Client: The target is a TLDc domain-containing protein from Entamoeba: MTEIKKLQELNKFLVQCTGKNRYNVLFDSNEEELNISNLINKIRDKTGLMVVCKYGEIIFGCYNSNMLSEKDQTLYIDKDKKHFVFIFNTTTNKGEKYQKIDYQNQSLIINNTSKSAKSDSNQTHFLECYGAFILESDSNSKRSQIDYSFPGNYDVKKGVSADIFIGQKFFMYDSLTILEWL

The starting nanobody, numbered sequentially like the target, is: QVQLVESGGGSVQAGGSLRLSCAASGYISIDAKFGWFRQAPGKEREGVAALRRLFGAPYYADSVKGRFTVSLDNAKNTVYLQMNSLKPEDTALYYCAADSPVRRRGALGENYDYWGQGTQVTVSA

Structure prediction before any mutation:
């Protein structure tokens, strides 16, 4: 009963955030390894993409309405007025939505880390919600991280730190899911 | 403490359909995973389909893709396996499985905490 309520409240919150009532699951890290070859053809031509990360009792992520562009083997989204970051606490059943202050910048970046696996590959991140968080691939030995500059990049209330995500900078996510909202 | 009870098995001719049900009782977490497995006589048990409760992400063995559909009714706490276009090769004892909130890769792997007793499906030529 309690878990059913969490699912209902999470769905209600995400529907409210996106203004959409249906989605497809394009990728689930519990079923496939997170790397560019498993991901790229599932998301390349889609709009309304949501990256959903679960760590403990927190579900957080980002939404982008625009289609991915590609340059030099980097996939990215910029100038996305409908982009947002969200944080949902399954203990309290409460969620918050944050808009980017300067939407002209890139909001989502996905790098082909297999091509950057040379001596300088440690400088390249796999998936970045610019100014909010970084999610690393399963083939990358680096840990995922929260960008503690988050309150300067998004419409976060004064005095609130990036601890509102998960209370720490570095983490290994429990799961990563990519949704297509319709 | 979690109990799983399968039903809906039976005999059907090739090309037919059956719908299996797996009623779950006890505590099941928001991120639980459910799986369907089958074991034919003289063969090892194999994963058929899986469904993650969070977002309802389904996964299927290649041999059943396009023919079988796994689904979850949260209100009834029941997992279903809709089996269409059945073949004699689908003849097996079908098991429902549920994971605790321990996450793992490979939804079709057999590392599940809870198992049902199985329900027989027989497909005649």
């Amino acid at each position: 009963m309690t878990e059913i309520k969490k699912l209902q409240e999470l769905n209600k919150f995400l529907v409210q955030c996106t203004g959409k009532n249906r989605y497809n699951v394009l990728f689930d890290s519990n079923e496939e390894e997170l790397n560019i070859s498993n991901l790229i053809n599932k998301i390349r031509d889609k709009t309304g993409l949501m990256v959903v990360c679960k760590y403990g009792e927190i579900i957080f992520g980002c939404y982008n309405s625009n289609m991915l562009s590609e340059k030099d083997q980097t996939l990215y989204i910029d100038k996305d007025k409908k982009h947002f970051v969200f944080i949902f606490n399954t203990t309290t059943n409460k969620g918050e939505k944050y808009q980017k202050i300067d939407y002209q910048n890139q909001s989502l970046i996905i790098n082909n880390t297999s091509k950057s696996a040379k001596s300088d590959s440690n400088q390249t991140h796999f998936l970045e919600c610019y100014g909010a968080f970084i999610l690393e691939s399963d083939s990358n030995s680096k840990r995922s991280q929260i960008d503690y500059s988050f309150p300067g990049n998004y419409d976060v209330k004064k005095g609130v730190s990036a601890d509102i995500f998960i209370g720490q900078k570095f983490f290994m996510y429990d799961s990563l899911t990519i949704l297509e909202w319709l | 403490q979690v109990q799983l009870v399968e039903s809906g098995g039976g005999s059907v001719q090739a090309g037919g359909s059956l719908r299996l049900s797996c009623a779950a009782s006890g505590y099941i977490s928001i991120d639980a995973k459910f799986g369907w497995f089958r074991q034919a006589p003289g063969k090892e048990r194999e994963g058929v389909a899986a469904l993650r409760r969070l977002f309802g992400a389904p996964y299927y063995a290649d041999s059943v893709k396009g023919r079988f559909t796994v689904s979850l009714d949260n209100a009834k706490n029941t997992v279903y396996l809709q089996m269409n276009s059945l073949k004699p090769e689908d003849t097996a004892l079908y098991y429902c499985a549920a994971d605790s909130p321990v996450r793992r890769r490979g939804a079709l792997g057999e590392n599940y905490d809870y198992w049902g007793q199985g329900t027989q499906v027989t497909v005649s030529a």

Consultant: Every structure and change in binding here is predicted, not measured.

Client: Is nanobody candidate S29->I + R105->S an improvement or a regression?

Consultant: A large predicted regression. Binder S29 only grazes target E3, but binder R105 makes a salt bridge to target D138 and a hydrogen bond to the target's S29 backbone. The candidate has no reliable placement. Losing the arginine is the likelier cause, though neither mutation is isolated.

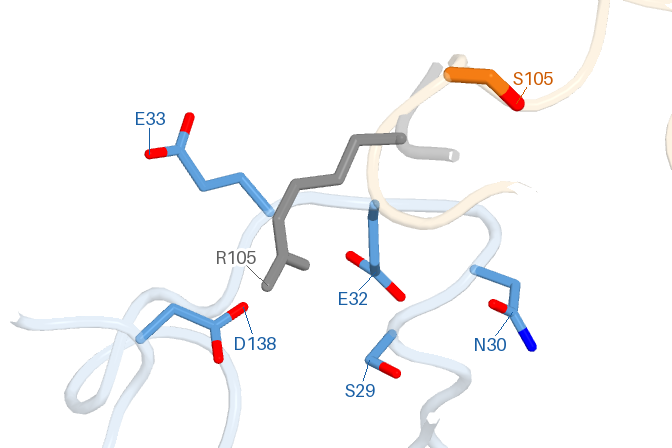
R105->S near target S29 and D138, with the old side chain gray, the new one orange and target residues blue. Throughout, dashed lines are the polar contacts of just the one model drawn; the text goes by what most predictions agree on, which may be fewer bonds.

Client: Is I30->D + R105->N harmful or helpful?

Consultant: Very harmful, the prediction suggests, with no dependable pose. Binder I30 rests against target K6 and L7, where aspartate would put charge against nonpolar carbon. The arginine's salt bridge is forfeited again, so either mutation could be responsible.

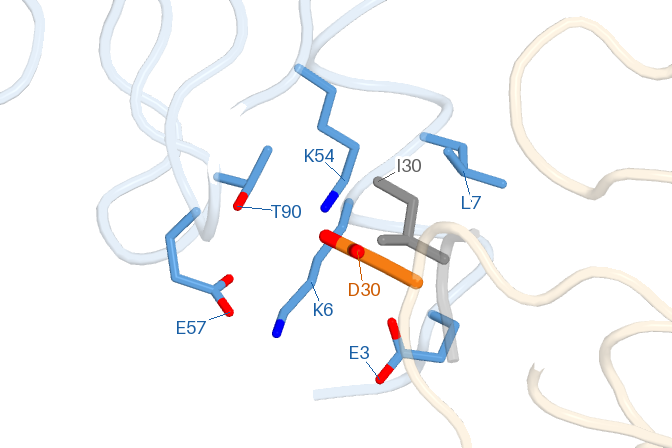
I30->D near target E3, K6 and L7.

Client: Is I28->T + L54->F predicted to strengthen or weaken binding?

Consultant: To weaken it greatly, leaving the pose uncertain. Binder I28 hardly reaches target E3, while binder L54 lies against target I59. A phenyl ring may be too bulky there, but the threonine could contribute too.

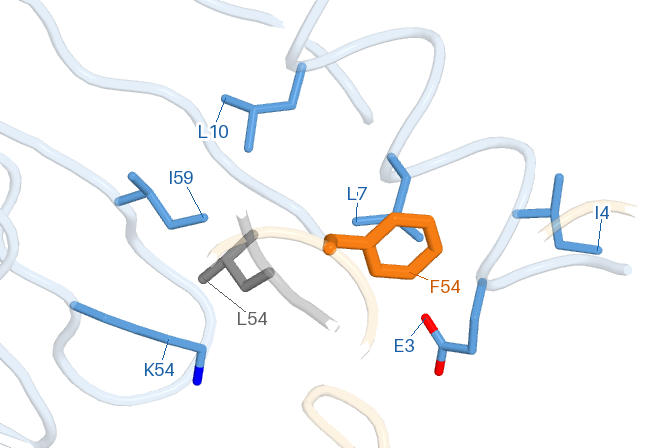
L54->F, overlaid on the parent's pose, near target L7, L10 and I59.

Client: Is binding preserved, improved or reduced following P101->K + R103->K?

Consultant: Improved in the model, so this becomes the parent. In CDR3, position 101 has no steady contact before or after, and position 103 loses its contact with target D174. The gains lie elsewhere: binder V102 meets target N30, and the backbones of binder I30 and A107 hydrogen-bond to target E3 and E31, respectively. The loop may settle differently, but neither mutation alone can take credit.

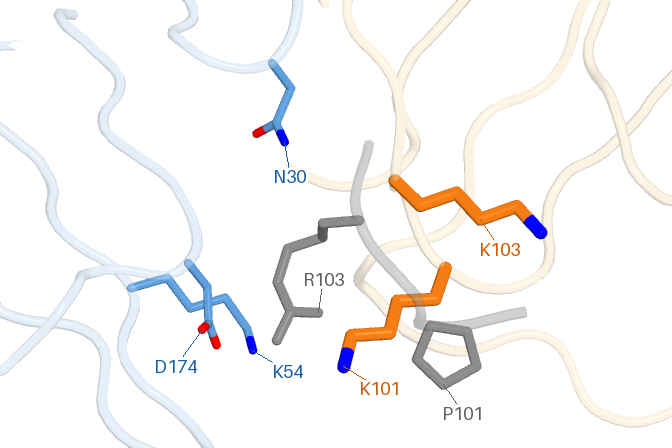
P101->K + R103->K with target N30, K54 and D174.

Client: Does L54->V + G106->S improve on that parent or regress?

Consultant: It is predicted to regress sharply, with no trustworthy pose. In this parent, binder L54 brushes target L7, L10, K54 and I59, and binder G106 skims target N30 and E31. Valine shortens the first side chain and serine restricts a flexible backbone; either might spoil the fit.

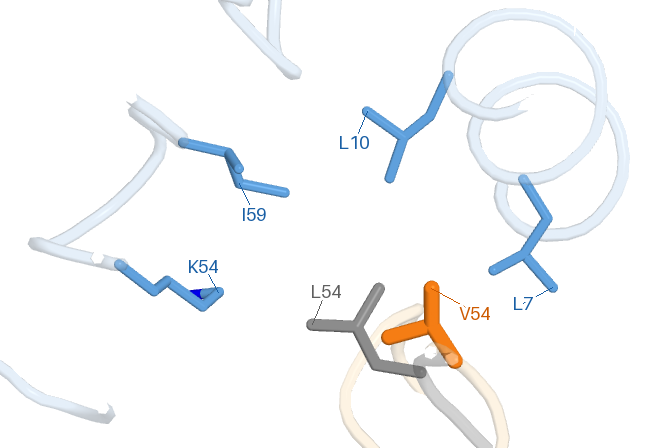
L54->V near target L7, L10, K54 and I59.

Client: Does D31->E + G106->S help or harm?

Consultant: It harms predicted binding. Binder E31 keeps the aspartate's salt bridge to target K54, but the longer acid approaches target D174, probably causing repulsion. Binder S106 still grazes target E31. Since a pose survives with this serine, valine looks the likelier culprit in the previous candidate.

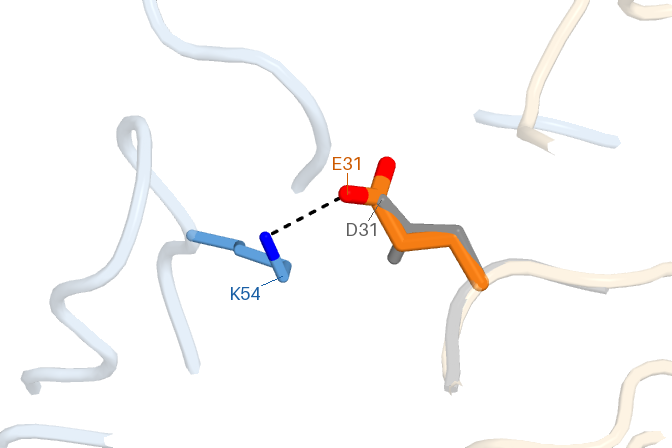
D31->E beside target K54.

Client: Should Y59->E strengthen or weaken binding?

Consultant: It is expected to weaken it. Binder Y59 leans on target E31, and glutamate replaces that packing with neighboring negative charges, which presumably repel.

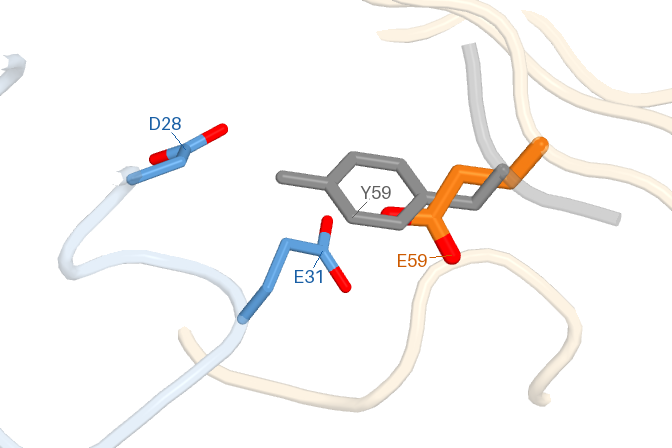
Y59->E near target D28 and E31.

Client: Does S29->H preserve, improve or reduce binding?

Consultant: Predicted binding is preserved, and the parent stays. Serine scarcely contacts target E3, and histidine adds only a glancing touch on target E57, so the position seems peripheral.

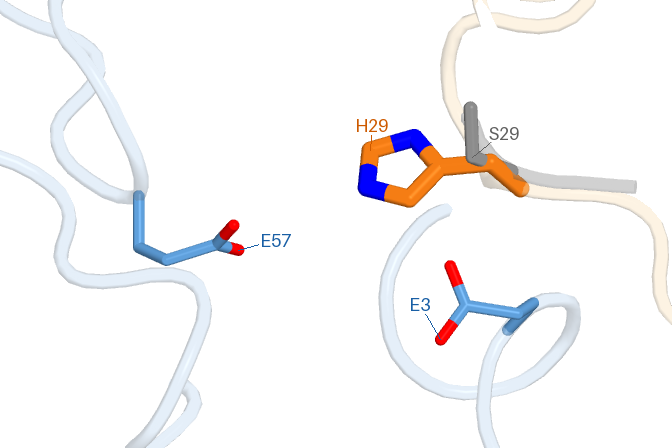
S29->H near target E3 and E57.

Client: Is L54->R an improvement or a regression?

Consultant: A severe computed regression, with no convincing placement. Arginine would bring a long, charged side chain toward the target's nonpolar L7, L10 and I59 and its positive K54, probably a poor match for both.

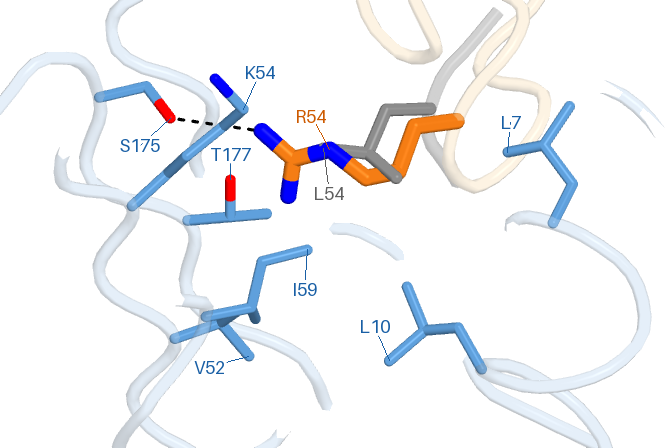
L54->R near target L7, L10, K54 and I59.

Client: Is Y59->L harmful or helpful?

Consultant: Harmful, according to the prediction. Leucine still contacts target E31, but packing is lost between binder I30 and target E3, and between binder V102 and target N30. As both glutamate and leucine fall short, the aromatic ring may help seat the nanobody.

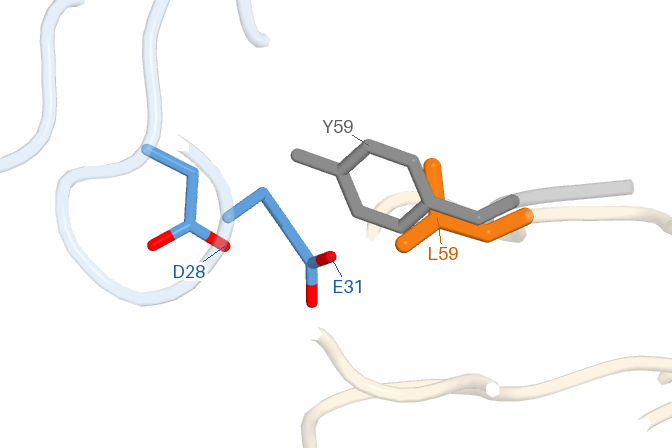
Y59->L near target D28 and E31.

Client: Is R52->E + F55->L predicted to strengthen or weaken binding?

Consultant: To weaken it drastically; no clear pose emerges. Binder R52 forms a salt bridge with target D28 and a hydrogen bond with target S175. Binder F55 nestles among target L10, L14, Y23, V52, T177 and L179. Reversing the charge would oppose the aspartate, and leucine would fill less of that largely hydrophobic patch, but the effects cannot be separated.

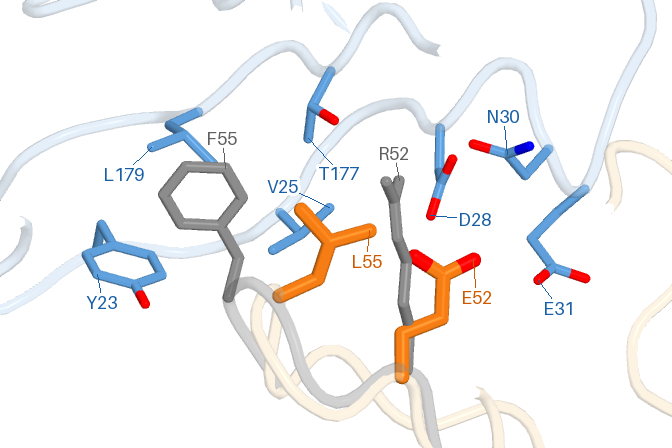
R52->E + F55->L, overlaid on the parent's pose, near target Y23, D28, T177 and L179.

Client: Following S29->K, is binding preserved, improved or reduced?

Consultant: Preserved in the model, and the mutation is not kept. Like serine, lysine only skims target E3, forming no salt bridge. Elsewhere, binder R52 trades target S175 for target N30 and E31, while binder V102 loses its packing, with no net benefit.

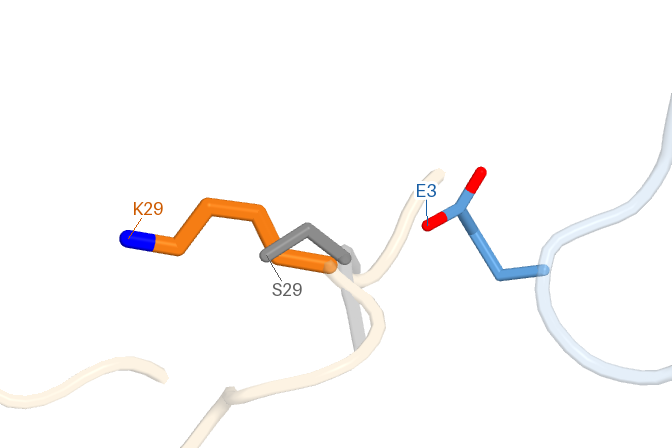
S29->K beside target E3.

Client: Is L54->I a step forward or back?

Consultant: A predicted step back. Isoleucine sits more closely against target L7 and L10 than leucine does, yet binder I30 loses its packing against target E3. Branching next to the backbone may shift the neighboring loop, so closer local contact need not improve the whole interface.

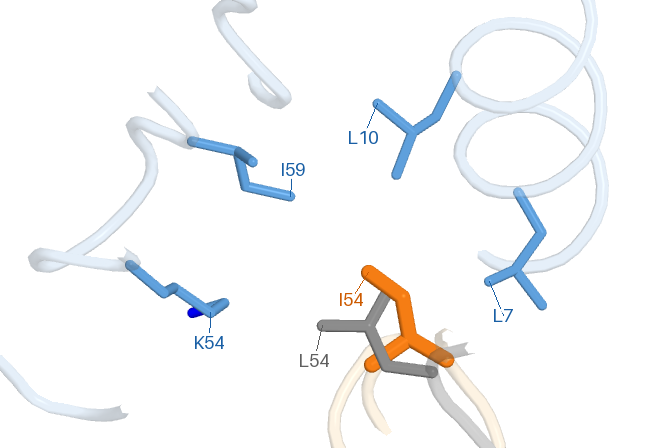
L54->I near target L7, L10, K54 and I59.

Client: Is K33->V harmful or helpful?

Consultant: Helpful, by the prediction, and it becomes the parent. Binder K33 gives up a salt bridge to target E31, and valine makes no steady contact. Binder R52 now bridges to that glutamate, lies against target N30 and hydrogen-bonds to its backbone, although it leaves target S175 and some packing elsewhere is lost. Removing a competing positive charge may favor this arrangement. A similar shift brings no gain with S29->K, however, so the contacts explain this only partly.

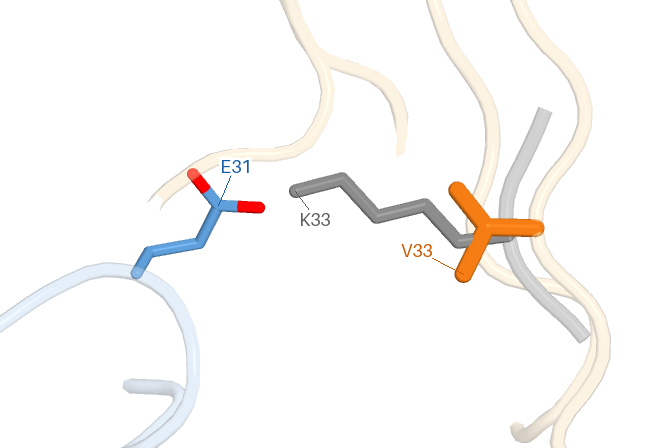
K33->V beside target E31.

Client: Should A57->I strengthen or weaken binding?

Consultant: It is predicted to weaken it. Isoleucine keeps alanine's contact with target V25 and also reaches target D28. Binder R52 then leaves target N30 and E31 for target S175 and T177, perhaps crowded by the larger side chain.

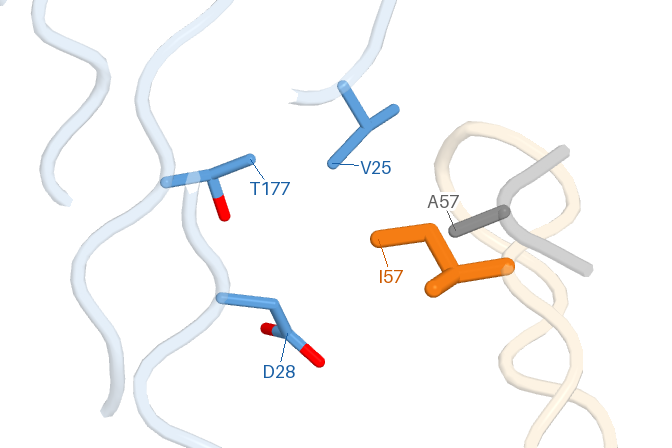
A57->I near target V25, D28 and T177.

Client: Is binding preserved, improved or reduced with V102->A?

Consultant: Computed binding is reduced. Valine lightly touches target N30, whereas alanine grazes target S175. Binder R52 again loses target N30 and E31 while gaining other contacts, so valine may support its position indirectly.

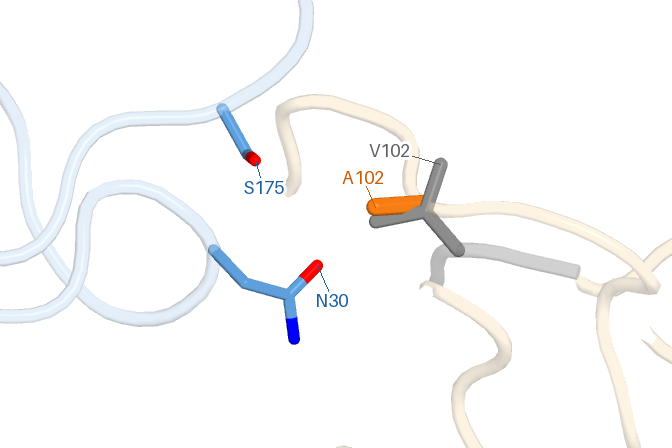
V102->A near target N30 and S175.

Client: Which design is best overall?

Consultant: The one carrying K33->V + P101->K + R103->K, which has a confidently modelled interface and is predicted to bind far better than the start: QVQLVESGGGSVQAGGSLRLSCAASGYISIDAVFGWFRQAPGKEREGVAALRRLFGAPYYADSVKGRFTVSLDNAKNTVYLQMNSLKPEDTALYYCAADSKVKRRGALGENYDYWGQGTQVTVSA

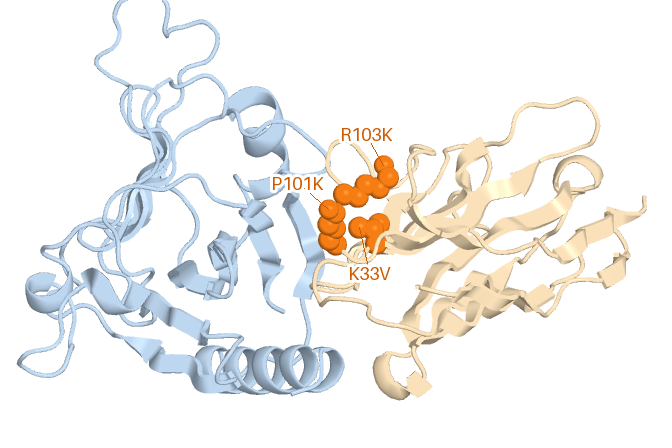
The final complex, with the target pale blue, the binder pale orange and the side chains from K33->V + P101->K + R103->K as orange spheres.

Client: What does this target want from a binder?

Consultant: In CDR2, the predictions favor aromatic F55 on the hydrophobic patch around target L10, Y23 and L179, positive R52 pairing with target D28 and E31, and Y59 against that same glutamate. They also favor a small residue at binder 57 and leucine at binder 54, despite its light contacts.

In CDR1, they favor nonpolar I30 against target K6 and L7, a short acid at binder 31 for target K54, and valine over lysine at binder 33. Binder 29 tolerates histidine or lysine. In CDR3, they favor keeping V102, and the best design hydrogen-bonds through R104 to the target's D174 backbone and through the G106 and A107 backbones to target N30 and E31.

They disfavor acids near target E31 or D174, extra bulk at binder 57 and reshaping binder 54. Replacing binder I30, R52, F55 or R105 also looks risky, though that evidence comes only from paired mutations.